Biochemist: A lone tyrosine stands among the leucines and valines of this site, on a DNA-binding MarR family transcriptional regulator from Pseudomonadota.

The target reads: MPDTIDAHRLEKRRQATIRSRSRKDKHVYFQGVANARYLLRKVFRMVEERAKRARIDPLAHQALIQIYGSQGKSLRVKDVADRLDISQAFASSLVRVLVDNGYAIRSREGEDKRETRVTVTEAGVALLIGIDAAVQADVDAFTESLSEEDKEQALSILLFYVGTSIESSTSDAPL

The starting minibinder, 79 residues long, reads: SNSSLDEEERRSNIEQLKDLLEEVEEKIRDPDTPENQRQIYKRLASDIRGVIGNPGISPQRLAFIVLAVILAISIIKNM

Co-folded model of the target and the binder:
Amino acid sequence: MPDTIDAHRLEKRRQATIRSRSRKDKHVYFQGVANARYLLRKVFRMVEERAKRARIDPLAHQALIQIYGSQGKSLRVKDVADRLDISQAFASSLVRVLVDNGYAIRSREGEDKRETRVTVTEAGVALLIGIDAAVQADVDAFTESLSEEDKEQALSILLFYVGTSIESSTSDAPL
Amino acid sequence: SNSSLDEEERRSNIEQLKDLLEEVEEKIRDPDTPENQRQIYKRLASDIRGVIGNPGISPQRLAFIVLAVILAISIIKNM
């Protein structure tokens, strides 16, 4: 047998973690949650560092993601504030940074000047694509550095996290 | 309203999941993909399809799922 990740062993590990959610002693379940959150936090940190290297405030980068990722590729400043869980004044300052750098455009609708909307420019889209590509390379380098056992453990945790979301019909994330 | 914003964020994450699903499905179809990887990709694809089809998953949870799928794909291809 090759010394590679075994799909059957992976599935057994994932099921054991899922079943531990209902047990009296929840230690194994919270190990899974903690490890999943740890891995996801490492990716968030890679995103922040790449935004900094691109000379943009990490929160301004997140604002740009939220604007471009919205259904109409457009958000009001108050919507940006809500998505980032920050004050409207702070969201307005992040939007000003994006506009000053040429990544976003402000507009005011009709006669209601209080409804400022923000859209992303071609340069802003190019920035998002460039940071995403750099983050992907960082993620690949991180996962390449893992031992085969660590890869299997990490993969089982991530599949557990994805799989538990399917089993919830109306709830938010498990934790 | 937060409900309207939640729905917009949900749609954005769903579009990203559809792109990731296509990437995984390409790996499944690729005859050069090792069989152990193909089995894991098949499990992942099934789970992604389940997530896309579940309207009850919150936008915040979907965002974490997108990151988890990105990491999983990276691990599988480096096996």

Structural biologist: Every structure and outcome here is a prediction, with no binding measurements behind it. Each round makes replacements in the binder and is judged against the baseline, the best design so far.

Biochemist: What comes of Ile40 to Met with Phe64 to Leu?

Structural biologist: Predicted binding is far weaker, with no reliable pose. Ile40, in the binder's second helix, normally meets target Ala7, Leu10 and Leu155; Phe64, in the third, meets target Leu40 and that tyrosine, Tyr161. Either replacement could spoil a hydrophobic fit.

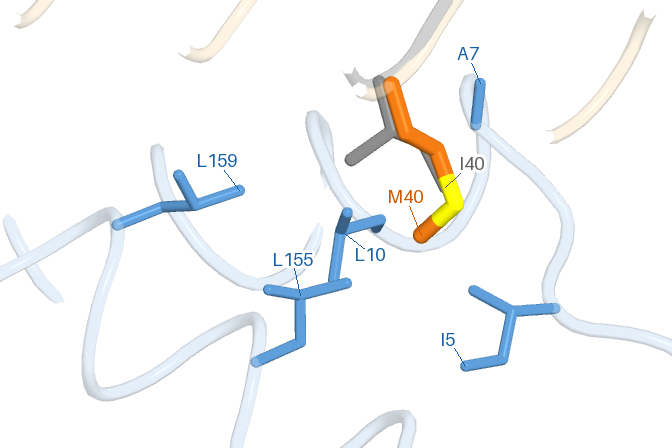
Ile40 to Met, overlaid on the earlier pose near target Ala7, Leu10 and Leu155, with the old side chain gray, the new orange and target residues blue. Here and below, any dashes link polar atoms that lie close in one sampled model; the text goes by what most predictions agree on, which may be fewer bonds.

Biochemist: And Glu9 to Met with Asp47 to Phe?

Structural biologist: The pair outperforms in silico and enters the baseline. On the second helix, Asp47 touches only target Ile166, whereas Phe also reaches Arg14, Leu159 and Gly163. Met9, on the first helix, gives up contact with target Arg83. A ring plausibly suits the largely nonpolar patch better than a carboxylate, though neither replacement is tested alone.

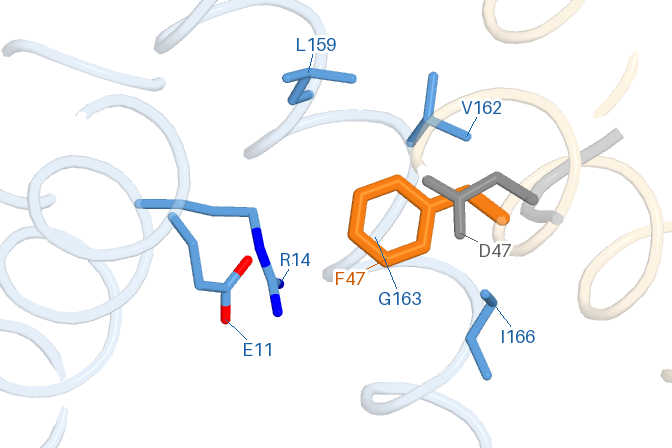
Asp47 to Phe beside target Arg14, Leu159, Gly163 and Ile166.

Biochemist: How about Leu5 to Phe and Met79 to Phe?

Structural biologist: They are far inferior by the score. Phe5 adds target Arg83 to Asp82, and the terminal Phe79 adds target Glu148, Lys151 and Glu152 to Ile5. The new neighbours are all charged, perhaps poor company for oily rings.

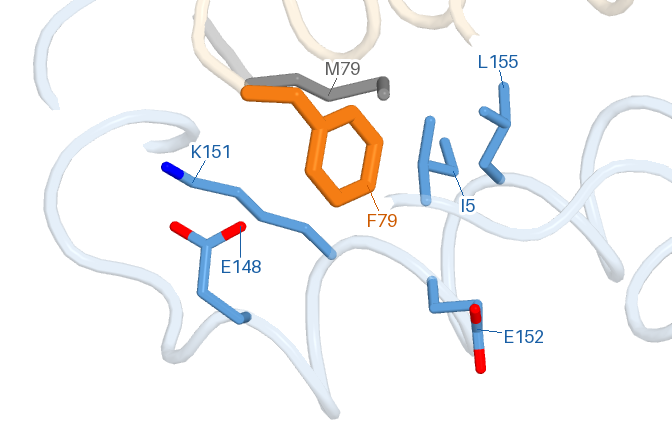
Met79 to Phe near target Ile5, Glu148, Lys151 and Glu152.

Biochemist: Ile65 to Trp with Leu67 to Ile?

Structural biologist: That underperforms badly in silico. On the third helix, Trp65 adds target Tyr161 and Ile67 settles against Val43, but binder Ile57 and Arg61 stop packing against target Ser165. The bulky indole may displace its neighbours.

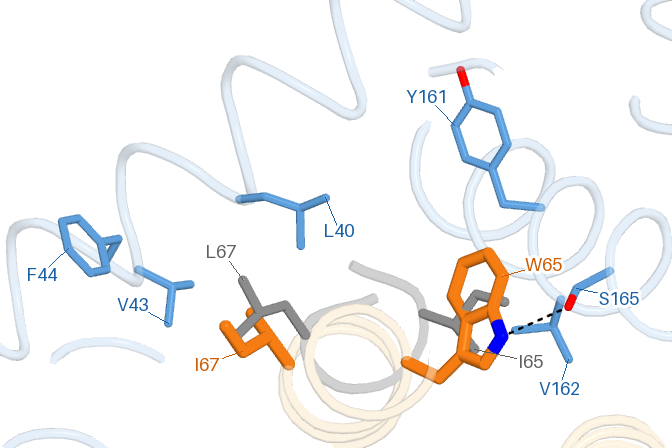
Ile65 to Trp and Leu67 to Ile with target Val43, Tyr161, Val162 and Ser165.

Biochemist: What about Arg61 to Ile and Ser74 to Asn?

Structural biologist: They are predicted to weaken binding greatly, leaving no dependable placement. In the baseline, Arg61 hydrogen-bonds to the backbone of target Leu175, and Ser74 to target Asp140 and Thr143. Isoleucine's side chain cannot form such bonds, and asparagine may be too long.

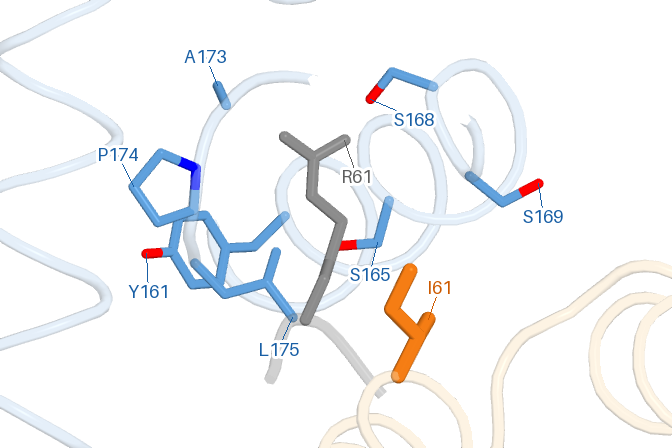
Arg61 to Ile near target Tyr161, Ser165 and Leu175.

Biochemist: Phe47 to Leu with Arg61 to Glu?

Structural biologist: Predicted binding is about unchanged, so the baseline stays. Leu47 keeps only target Leu159, while Glu61 keeps target Ser165 and loses Leu175. Unless the effects cancel, neither the ring nor the positive charge seems essential.

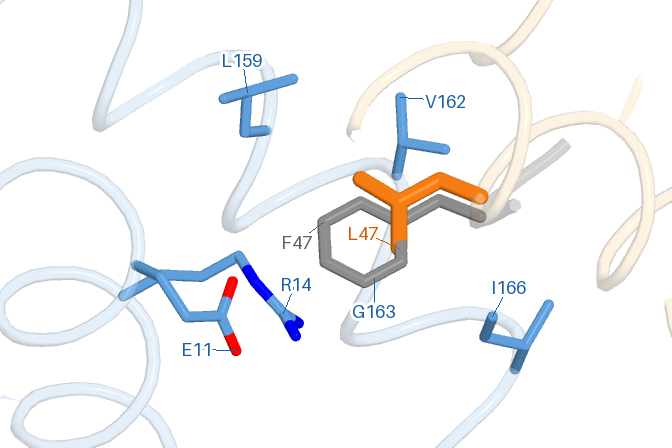
Phe47 to Leu beside target Arg14, Leu159 and Ile166.

Biochemist: How do Leu71 to Trp and Met79 to Val fare?

Structural biologist: They are much inferior by the score, and the pose is uncertain. Leu71 ordinarily nestles among target Leu39, Val43, Phe142 and Leu158, while Met79 touches target Ile5. Tryptophan may overfill that hydrophobic pocket.

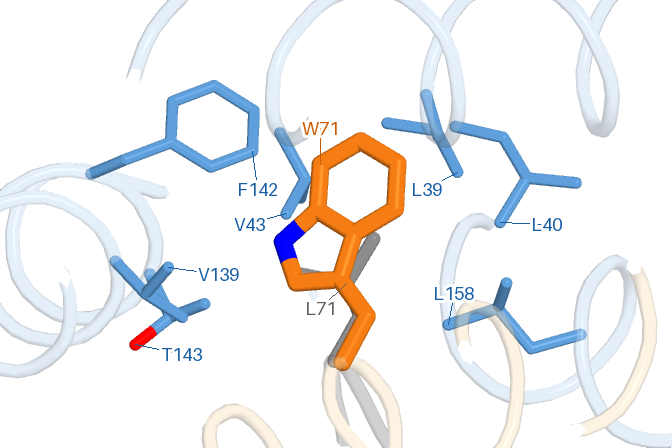
Leu71 to Trp, overlaid on the earlier pose among target Leu39, Val43, Phe142 and Leu158.

Biochemist: Gly50 to Tyr with Leu67 to Tyr?

Structural biologist: Predicted binding is much weaker. Tyr50 leans on target Ile166, which glycine only grazes, and Tyr67 reaches target Val43 and Phe44. However, binder Phe47 loses Ile166 and binder Leu71 loses target Phe142, suggesting the new rings compete with existing packing.

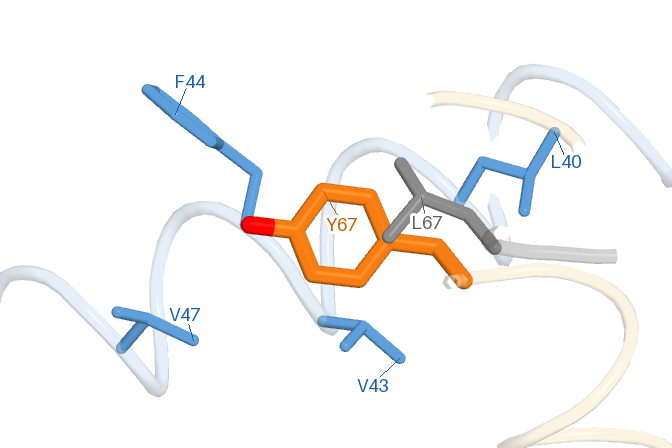
Leu67 to Tyr near target Leu40, Val43 and Phe44.

Biochemist: And Leu5 to Met with Ile75 to Leu?

Structural biologist: This round underperforms heavily in silico. Met5 trades target Asp82 for Asp79 and Arg83. Leu75 retains isoleucine's target partners, Thr143, Lys151, Ala154 and Leu155, while binder Ile65 loses target Val162. These shifts don't clearly explain so large a drop.

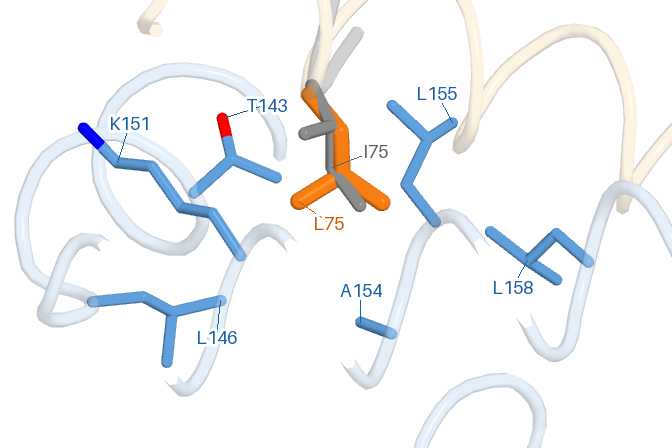
Ile75 to Leu among target Thr143, Lys151, Ala154 and Leu155.

Biochemist: Asn36 to Val with Ile75 to Gln?

Structural biologist: They are predicted to weaken binding sharply, and no convincing complex emerges. Valine cannot reproduce Asn36's hydrogen bond to the backbone of target Ile5, and glutamine would bring a polar amide against target Ala154 and Leu155. Either could be costly.

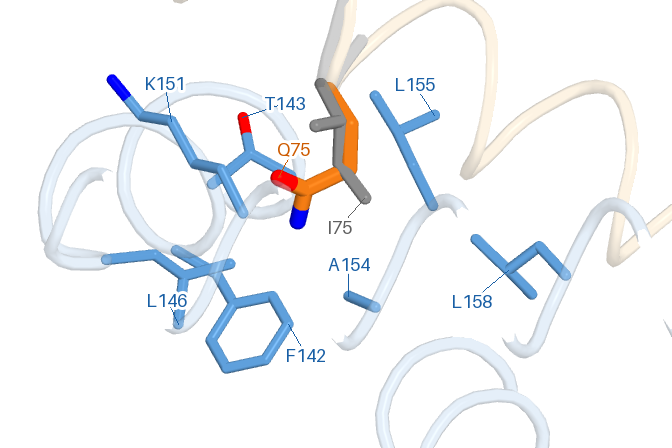
Ile75 to Gln, overlaid on the earlier pose near target Thr143, Ala154 and Leu155.

Biochemist: What happens with Leu71 to Asp and Ala72 to Lys?

Structural biologist: Predicted binding is far weaker, without a trustworthy pose. Leu71 occupies its hydrophobic pocket, and Ala72 just brushes target Leu155 and Leu158. Burying charges there probably costs too much lost hydration.

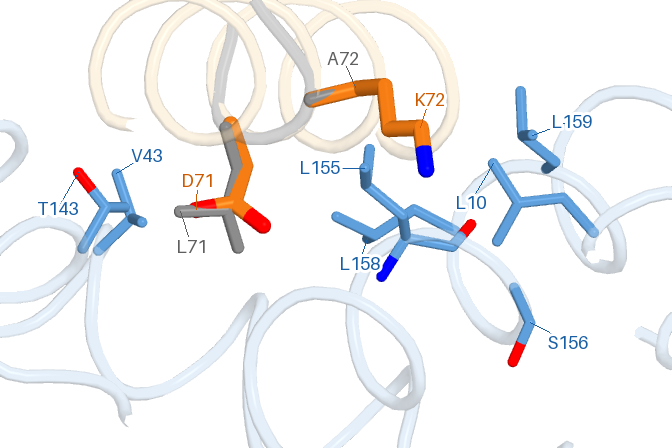
Leu71 to Asp and Ala72 to Lys, overlaid on the earlier pose near target Val43, Leu155 and Leu158.

Biochemist: Arg61 to Trp with Ala68 to Val?

Structural biologist: By the score, that is far inferior. Trp61 lies along target Asp172, Ala173 and Pro174 but forfeits the hydrogen bond to Leu175. Val68 presses on target Leu158 and Val162, which alanine only skims. Binder Leu5, Ile40 and Phe47 each lose a partner, so added bulk may shift the binder.

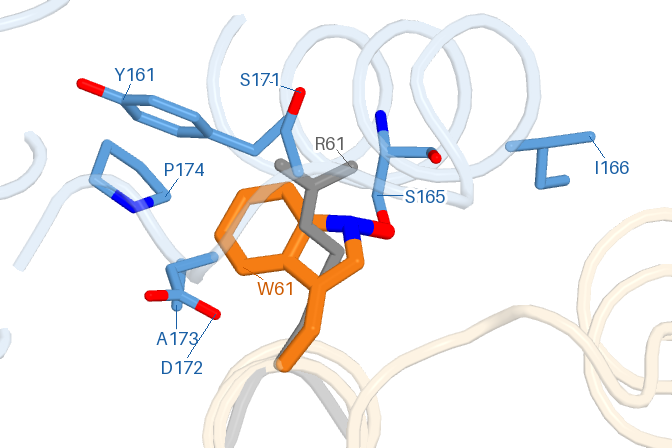
Arg61 to Trp near target Ser165, Asp172 and Pro174, with the old binder overlaid on the new pose.

Biochemist: Glu8 to Gln and Ile75 to Ala?

Structural biologist: The variant underperforms severely in silico and cannot be placed reliably. Glutamine lacks the charge for Glu8's salt bridge to target Arg83, and alanine would probably leave a gap between target Thr143 and Leu155.

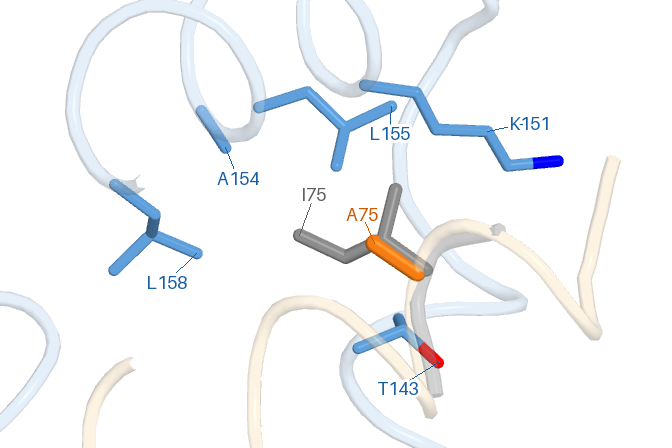
Ile75 to Ala, overlaid on the earlier pose near target Thr143, Lys151 and Leu155.

Biochemist: What of Lys77 to Phe with Asn78 to Gln?

Structural biologist: They are predicted to weaken binding greatly. Phe77 loses lysine's salt bridge to target Asp140 and finds no lasting partner. Gln78 still touches target Thr143 and Glu144, but without the hydrogen bond to Thr143. This patch seems to favor precise polar pairing.

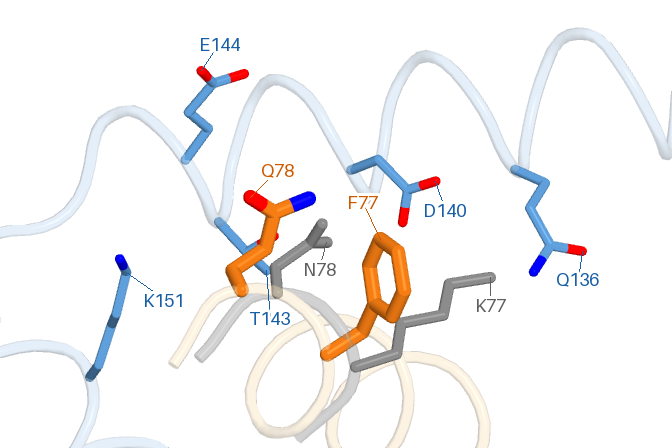
Lys77 to Phe and Asn78 to Gln beside target Asp140, Thr143 and Glu144.

Biochemist: Ala68 to Tyr with Met79 to Asp?

Structural biologist: That is far inferior by the score, with no settled pose. Ala68 faces target Leu40, Leu158, Tyr161 and Val162, probably leaving too little room for tyrosine. Aspartate also seems a poor substitute for methionine against target Ile5.

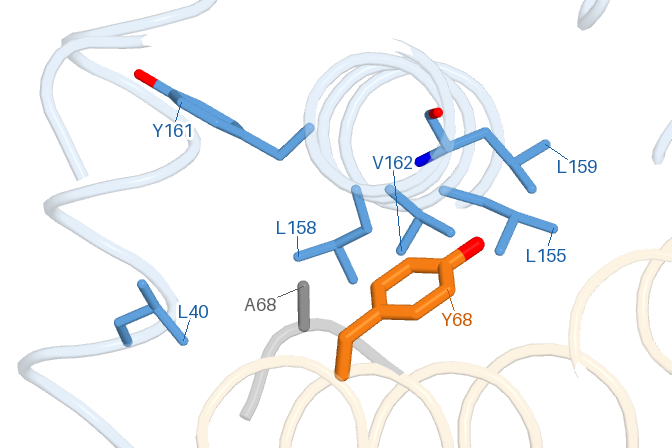
Ala68 to Tyr among target Leu40, Leu158, Tyr161 and Val162.

Biochemist: And Arg43 to Leu with Gly53 to Glu?

Structural biologist: Predicted binding is stronger, and both join the baseline. Leu43 gives up a salt bridge to target Glu11 and only grazes Ala7, Glu11 and Leu159. Binder position 53 has no stable target partner before or after, so contacts don't explain the gain. Replacing glycine might steady the second helix.

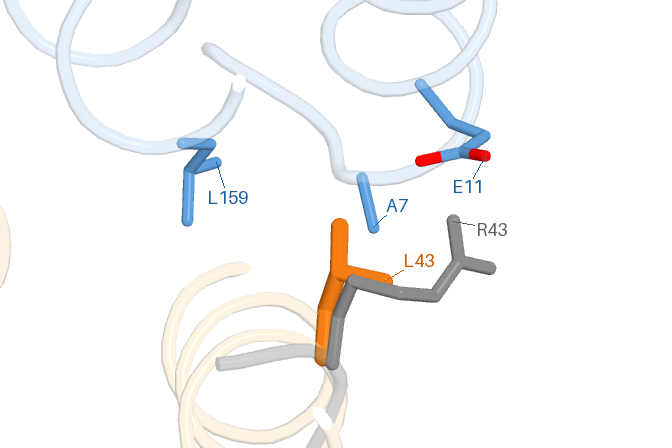
Arg43 to Leu near target Ala7, Glu11 and Leu159.

Biochemist: Arg11 to Lys with Lys77 to Gln?

Structural biologist: The pair underperforms in silico. Lys11 drops arginine's hydrogen bond to target Gln71, and Gln77 drops the salt bridge to target Asp140. Both rounds replacing Lys77 lose ground, suggesting its charge matters, though neither isolates it.

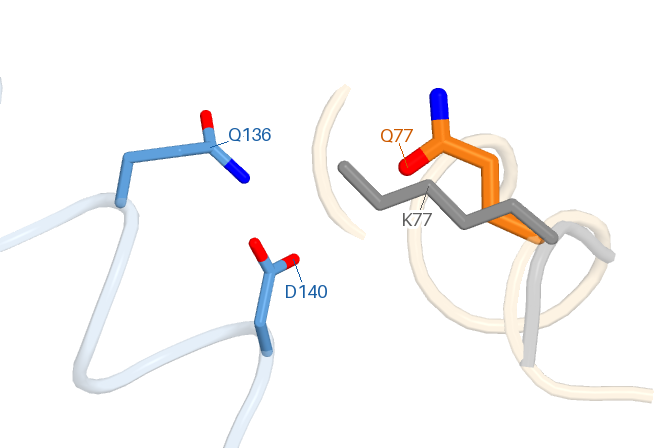
Lys77 to Gln beside target Gln136 and Asp140.

Biochemist: How about Leu67 to Phe with Ile70 to Asn?

Structural biologist: They are superior by the score, and both are kept. Phe67 rests against target Leu40 and Val43, which leucine hardly reaches, while Asn70 sheds a faint contact with target Gln136. Neither Ile67 nor Tyr67 packs against Leu40, so phenylalanine may fit better, although each comes with a different second replacement.

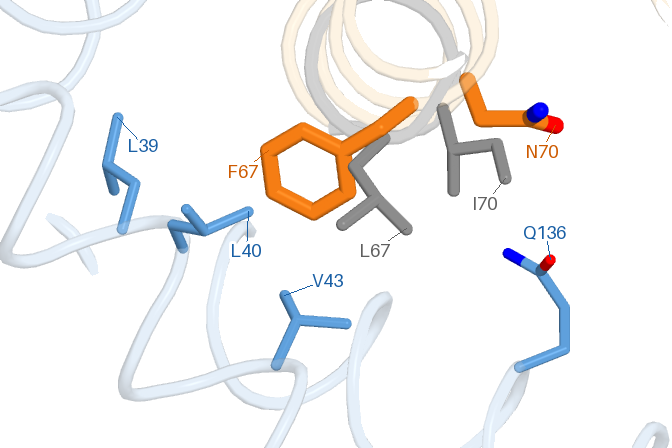
Leu67 to Phe and Ile70 to Asn near target Leu40, Val43 and Gln136.

Biochemist: Which design is best overall?

Structural biologist: That one, with far stronger predicted binding than the start. It carries Glu9 to Met, Arg43 to Leu, Asp47 to Phe, Gly53 to Glu, Leu67 to Phe and Ile70 to Asn.

Its sequence is: SNSSLDEEMRRSNIEQLKDLLEEVEEKIRDPDTPENQRQIYKLLASFIRGVIENPGISPQRLAFIVFAVNLAISIIKNM

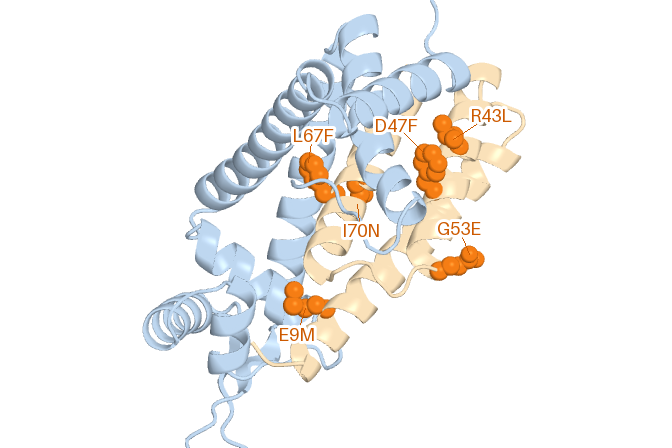
The final complex, with the target pale blue, the binder pale orange and side chains differing from the start as orange spheres.

Biochemist: So what does this target want from a binder?

Structural biologist: With paired replacements, individual roles remain inferences. The predictions favor a fitted hydrophobic face on the binder: Ile40, Phe or perhaps Leu at 47 against target Leu159, Phe64 and Phe67 around target Leu40, then Leu71 and Ile75, with small residues at 68 and 72. Around it, they favor keeping binder Glu8, Arg11 and Asn36, plus Ser74, Lys77 and Asn78 facing target Asp140 and Thr143. They disfavor charges in the hydrophobic core, extra bulk at binder positions 65, 68 and 71, reshaping Ile75, and adding contacts at the expense of existing packing.